# A minibinder against a DUF424 protein

The target was a DUF424-containing protein from a mine drainage metagenome.

Target sequence: MAPDPVEPDLGYVMRVHRVRAEFLVAACDAELLGRDLPVGTAGRTVKVTPEFYGERRVTRDELLWALQRATIANLLGARTLRLAQEGGFVDPTDAGDLGGVPHAEIFAMLG

Starting binder: MNKVFDYKNLEKFYDLSKEELVEKAKKIVKEYKGSREAIKQAYIILWLAGVPPSEMEEIIEKALEEIEQ

Predicted starting complex, target first:
Amino acid sequence: MAPDPVEPDLGYVMRVHRVRAEFLVAACDAELLGRDLPVGTAGRTVKVTPEFYGERRVTRDELLWALQRATIANLLGARTLRLAQEGGFVDPTDAGDLGGVPHAEIFAMLG
Amino acid sequence: MNKVFDYKNLEKFYDLSKEELVEKAKKIVKEYKGSREAIKQAYIILWLAGVPPSEMEEIIEKALEEIEQ
Repeated sequence: MAPDPVEPDLGYVMRVHRVRAEFLVAACDAELLGRDLPVGTAGRTVKVTPEFYGERRVTRDELLWALQRATIANLLGARTLRLAQEGGFVDPTDAGDLGGVPHAEIFAMLG
Repeated sequence: MNKVFDYKNLEKFYDLSKEELVEKAKKIVKEYKGSREAIKQAYIILWLAGVPPSEMEEIIEKALEEIEQ
């Protein structure tokens, strides 16, 4: 068995939105950009846009660092959610999905 | 460690129209006087509505202005 380390450490995109006192981290698996994800039963979709999730690839460490600071996080994709679970930000039982794509909203506890 | 937002609560909004979601977000901000929790909920609802980030900010700021009497 020969474990090769050629794994993409830049498989995520991320964008920070600041509104008032909130620090919103939007992050997703980079390959999800541009997709329309189904929501509900009436044919509505949400588009995975770079304006919300970002265009710049980030490392797993950079994403975890941002999540430590987030007051809100919006996370899409199996790779992104797995990372957030590893970091202790997401309980696996609290994640949902949009058309088979894992989704979680992290909502900072009221201080 | 922060608690993950309860996904089942978000699901109750899934079948609302974009217009209904926008109005819900604005109503929450105004009803709770712009509290931090209300603003956080408004952001999530506006995202679900497909509202672009620049418009999210405009909608939230407008709702906050409407709180003033």

All structures and binding effects described here were computed rather than measured.

## The binder's loops and central helix

The first step, Leu16Ala, left predicted binding about the same, and the starting design remained the parent sequence. This loop residue hydrogen-bonded to target Arg44 through its backbone, which alanine did equally well.

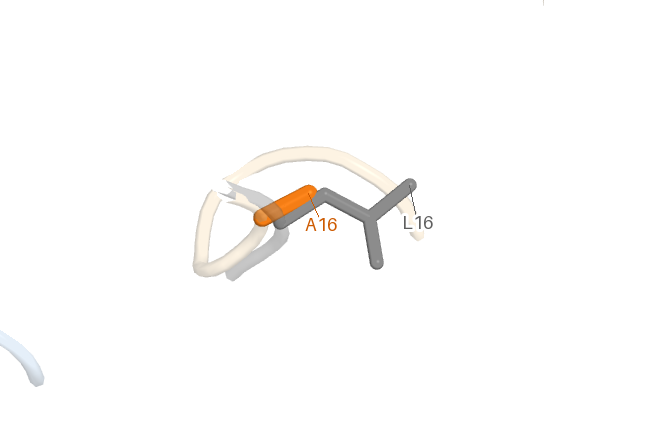
Leu16Ala, with the old side chain gray and the new one orange; target residues, blue in these close-ups, are too distant to appear here. Dashes in these pictures mark polar contacts in a single prediction; the text counts only contacts that most of the models share.

Asn2Arg + Leu48Tyr was predicted to impair binding and was dropped. Near the N-terminus, Arg2 traded target Ala108 for Phe89 and Ile106. In the central helix, Tyr48 kept leucine's contacts and added a hydrogen bond to target His103. These contacts did not explain the decline.

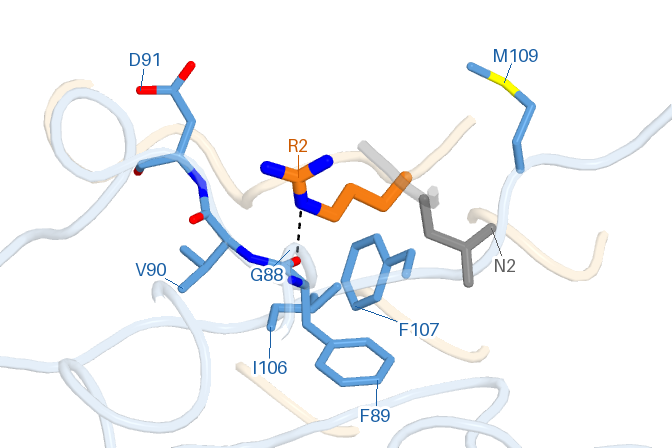
Asn2Arg beside target Phe89, Ile106, Phe107 and Met109.

Asp15Ile made no appreciable difference to the score and was not kept. The loop aspartate had touched target Gly40 and hydrogen-bonded to Thr41, whereas isoleucine found no lasting partner. Small gains elsewhere may have compensated.

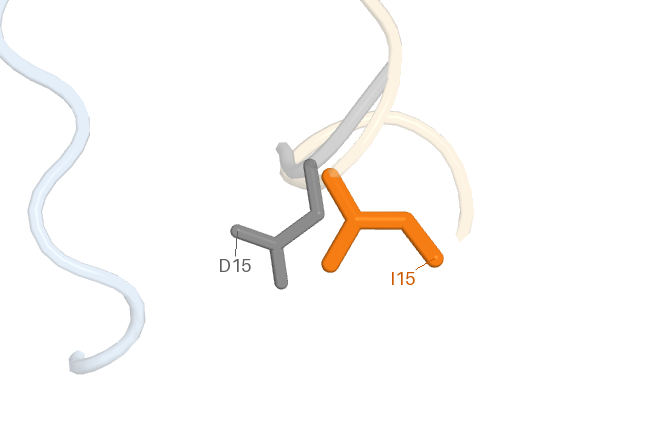
Asp15Ile, with the old binder overlaid on the new pose and no target residue near enough to draw.

With Glu37Lys + Trp47Lys, both in the central helix, predicted affinity fell sharply, and the pair was rejected. The binder could no longer be placed reliably. Glu37 had made no stable contact, but Trp47 had lain against target Val46, Phe52, Asn74, Leu98 and His103 and hydrogen-bonded to Tyr53. Putting a charge in that largely hydrophobic pocket was the likelier cause, though it was not tested alone.

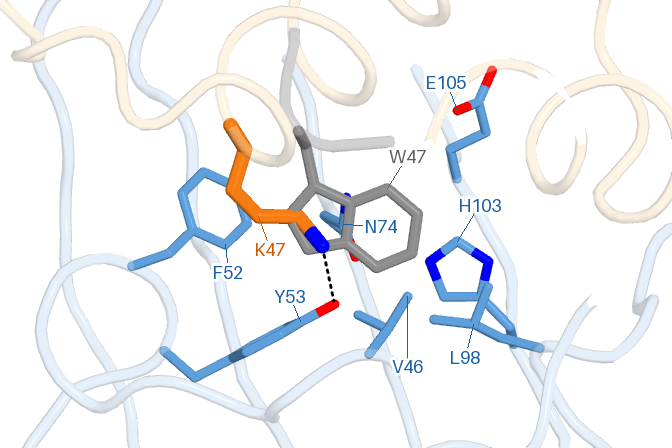
Trp47Lys among target Val46, Phe52, Tyr53, Asn74, Leu98 and His103.

Val4Glu + Asp15Thr was computed to be neutral, and the parent sequence stayed. Val4 had only grazed the target, and neither new residue held a contact. The hydrogen bonds to target Thr41 again seemed dispensable, although binder Lys8 gained a salt bridge to target Asp94.

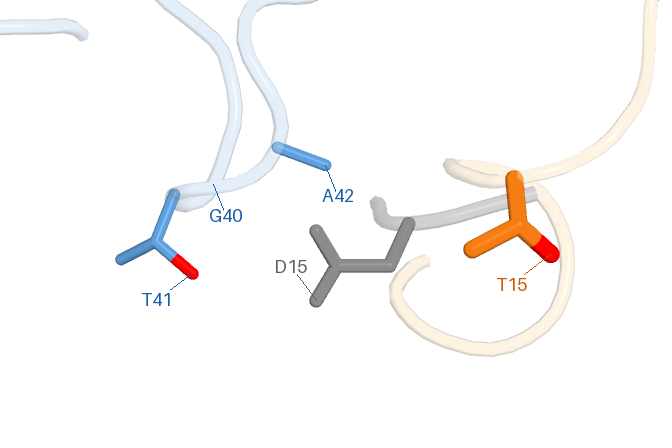
Asp15Thr near target Gly40, Thr41 and Ala42.

Predicted affinity also held level with Leu16Ala + Leu21Ile, which was set aside. Ala16 preserved the backbone bond to target Arg44, and Ile21, in the first helix, brushed that arginine as lightly as leucine had.

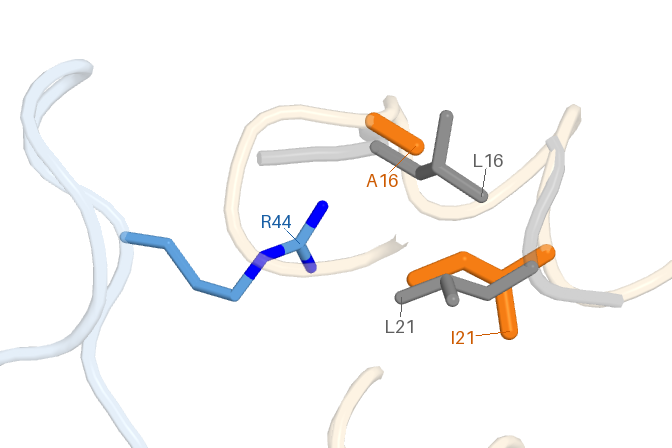
Leu16Ala + Leu21Ile near target Arg44.

## The N-terminal strand and neighboring contacts

Phe5Tyr + Asp6Asn was predicted to improve binding and became the parent sequence. In the binder's strand, Tyr5 kept the backbone pairing with target Glu105 and also reached Phe107. Neither residue at position 6 held a contact, but removing a negative charge near target Asp94 and Glu105 may have helped. The two effects could not be separated.

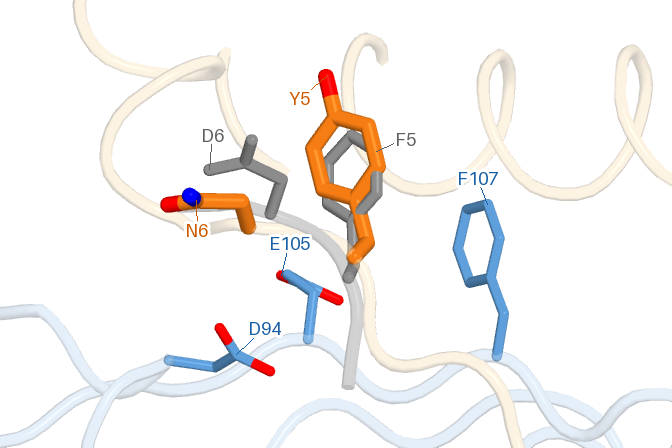
Phe5Tyr + Asp6Asn beside target Asp94, Glu105 and Phe107.

Leu10Ala gave a poorer predicted binder and was discarded. The loop leucine had only skimmed target His103, yet without it binder Tyr5 lost its pairing with target Glu105, and binder Val4 left target Val90 and Asp94. Leu10 may therefore have helped position the strand.

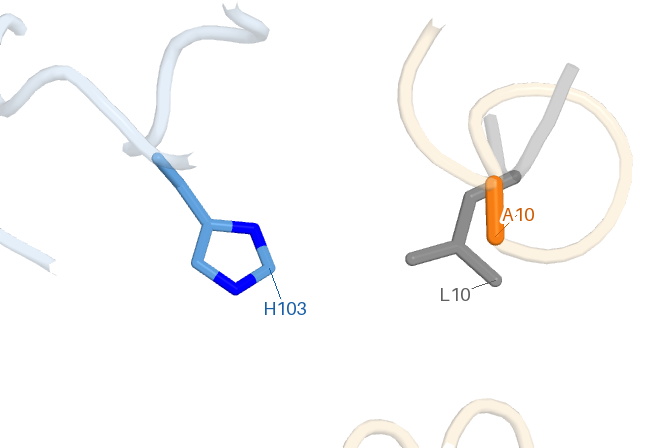
Leu10Ala near target His103.

Ile39Lys + Gln41Tyr, in the central helix, was inferior by the score and went no further. Lys39 brought a positive charge close to target Arg20, while Tyr41 made less contact with target Phe107 than glutamine had. Binder Trp47 also lost its hydrogen bond to target Tyr53. Charge repulsion plausibly contributed.

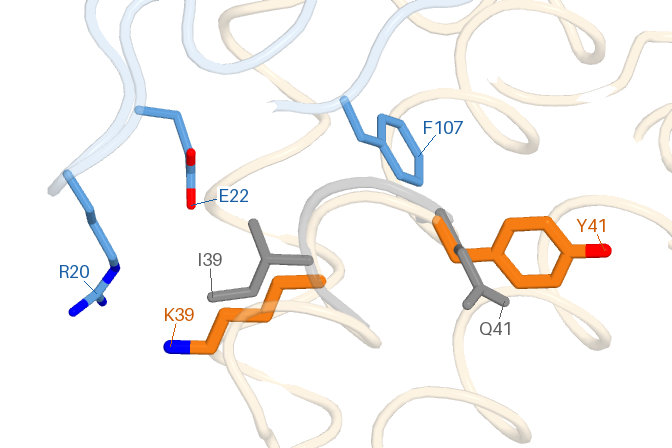
Ile39Lys + Gln41Tyr with target Arg20, Glu22 and Phe107.

Tyr14Leu + Ile39Phe was computed to be unfavorable and was not retained. The loop tyrosine had covered target Val39, Gly40 and Leu98, with a backbone bond to Arg44; the smaller leucine hardly reached that surface. Phe39 gained contact with target Val19, Arg20 and Glu22, but binder Glu61 lost its salt bridge to Arg20. Either substitution could have been responsible.

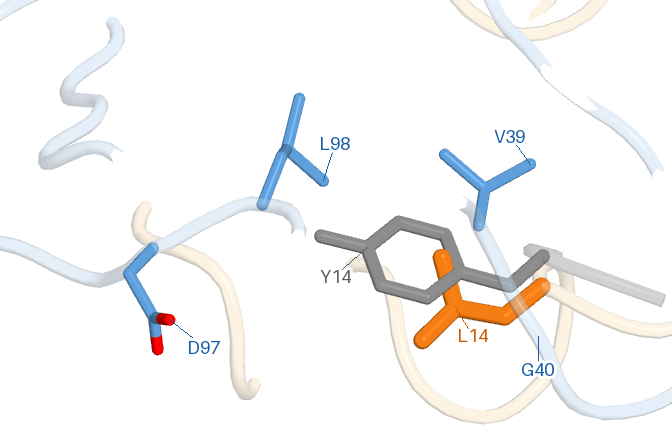
Tyr14Leu against target Val39, Gly40, Asp97 and Leu98.

Predicted affinity fell with Glu37Ser + Leu48Pro, so the parent sequence stood. Ser37 gave up a marginal contact with target Phe107. Pro48 retained the backbone bond to target Arg44 but lost Val39, and proline may also have strained the helix. Binder Tyr5 meanwhile switched its backbone pairing from target Glu105 to Phe107.

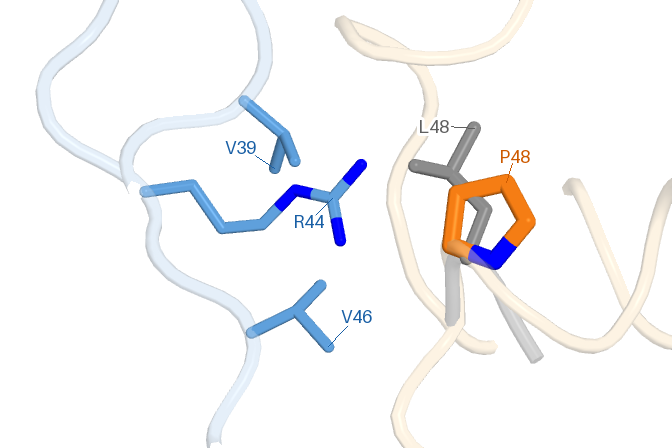
Leu48Pro beside target Val39, Arg44 and Val46.

## The third helix and the edges of the interface

Ser54Gln + Glu57Leu, in the third helix, scored on a par with the parent sequence and was not adopted. Position 54 stayed clear of the target, and Leu57 rested against target Val19 just as glutamate had.

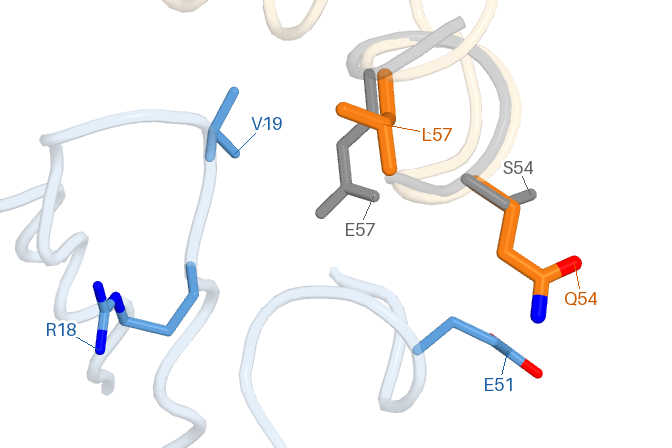
Ser54Gln + Glu57Leu near target Arg18, Val19 and Glu51.

Asn6Trp + Glu57Asp was likewise predicted to leave binding unchanged and was left behind. Trp6 took over the pairing with target Glu105 and the contact with Phe107 from binder Tyr5, apparently an even exchange. Asp57 still touched target Val19.

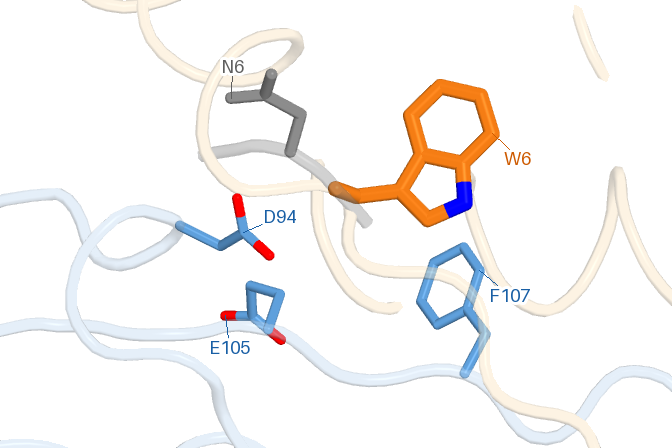
Asn6Trp beside target Asp94, Glu105 and Phe107.

Asn2Ile + Ile39Glu produced an equivalent predicted binder, and the parent sequence was kept. Position 2 remained peripheral. Glu39 formed a salt bridge with target Arg20 but sat near the like charge of target Glu22, so attraction and repulsion may have cancelled.

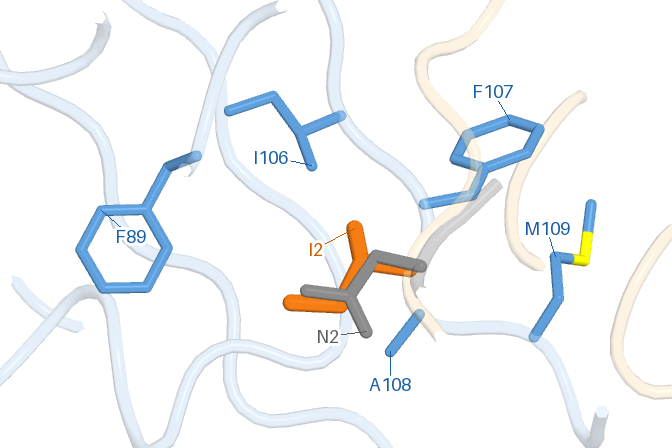
Asn2Ile near target Phe89, Phe107, Ala108 and Met109.

## The strand pairing and the end of the central helix

Lys8Tyr + Leu48Tyr was superior by the score and was carried forward. The pose shifted. Lys8, just past the binder's strand, had held no contact, whereas Tyr8 paired with the backbone of target Glu105 and lay against Glu105 and Phe107. Binder Tyr5 gave up that pairing and moved to target Phe89 and Ala108, hydrogen-bonding to the backbone of Leu67. Tyr48 added a hydrogen bond to the backbone of target Gly40.

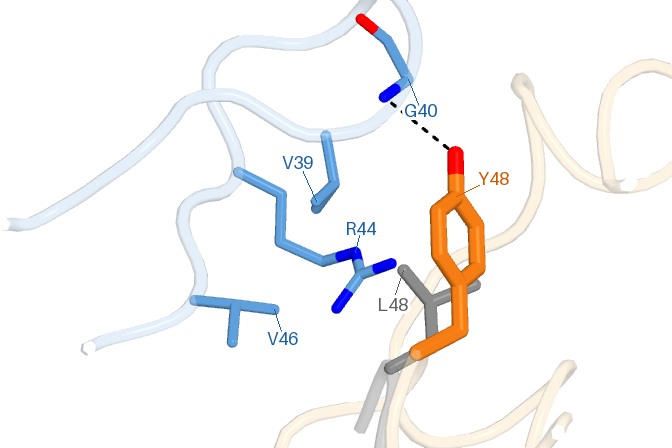
Leu48Tyr beside target Val39, Gly40, Arg44 and Val46.

Tyr5Asp was computed to be strongly unfavorable and was rejected. The tyrosine had nestled among target Phe89, Ile106 and Ala108 while bonding to Leu67; aspartate lost all of this and merely grazed Phe107. A short, charged side chain was presumably a poor match for that hydrophobic patch.

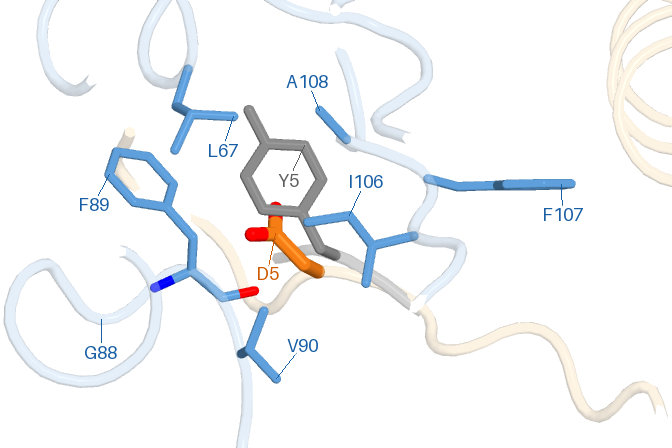
Tyr5Asp among target Leu67, Phe89, Ile106, Phe107 and Ala108.

Predicted affinity rose with the reversion Tyr48Leu, which was kept. Leucine gave up the hydrogen bond to target Gly40 but held on to Val39 and Arg44. Binder Tyr14 regained target Val39 and Leu98, and binder Asp15 its bond to the backbone of target Thr41, suggesting that Tyr48 had crowded this loop. The step also isolated Lys8Tyr as the source of the preceding gain.

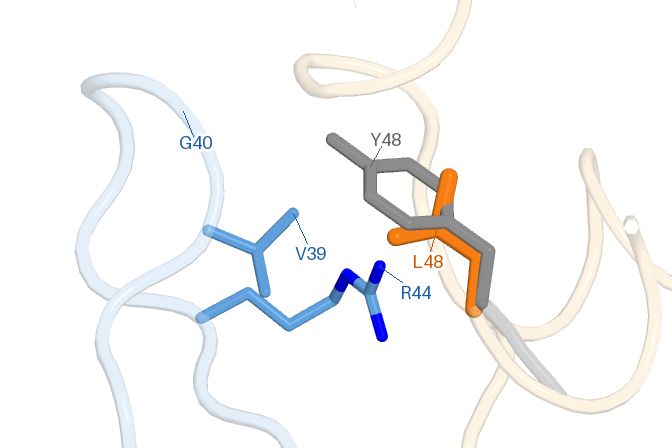
Tyr48Leu beside target Val39, Gly40 and Arg44.

## What the target wants from a binder

The best design carried Phe5Tyr + Asp6Asn + Lys8Tyr and was a far better predicted binder than the starting one, with a confidently modelled interface.

Final binder: MNKVYNYYNLEKFYDLSKEELVEKAKKIVKEYKGSREAIKQAYIILWLAGVPPSEMEEIIEKALEEIEQ

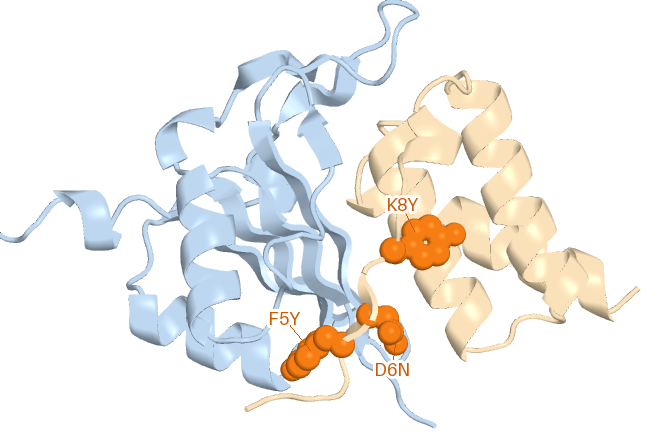
The final complex, with the target pale blue, the binder pale orange and the side chains that differ from the start as orange spheres.

The predictions favored an N-terminal segment paired along the target's strand, with binder residues 4, 6 and 8 making backbone bonds to target Met109, Phe107 and Glu105. They favored tyrosine at binder position 5, filling the patch around target Phe89 and Ile106, and at position 8, covering target Glu105 and Phe107.

On the central helix, they favored keeping the large aromatic Trp47 in the pocket by target Phe52 and Leu98, with leucine rather than tyrosine at position 48. Binder Leu10 and probably Tyr14 were worth preserving too. Salt bridges from binder Arg36 to target Glu22, and from binder Glu57 and Glu61 to target Arg20, completed the modelled interface, though their value was not isolated.

Binder positions 15, 16, 21, 54 and 57 tolerated the substitutions tried in earlier parent sequences. The predictions argued against aspartate at position 5 and alanine at 10 and, less certainly because these came in pairs, against lysine at 39 or 47 and proline at 48.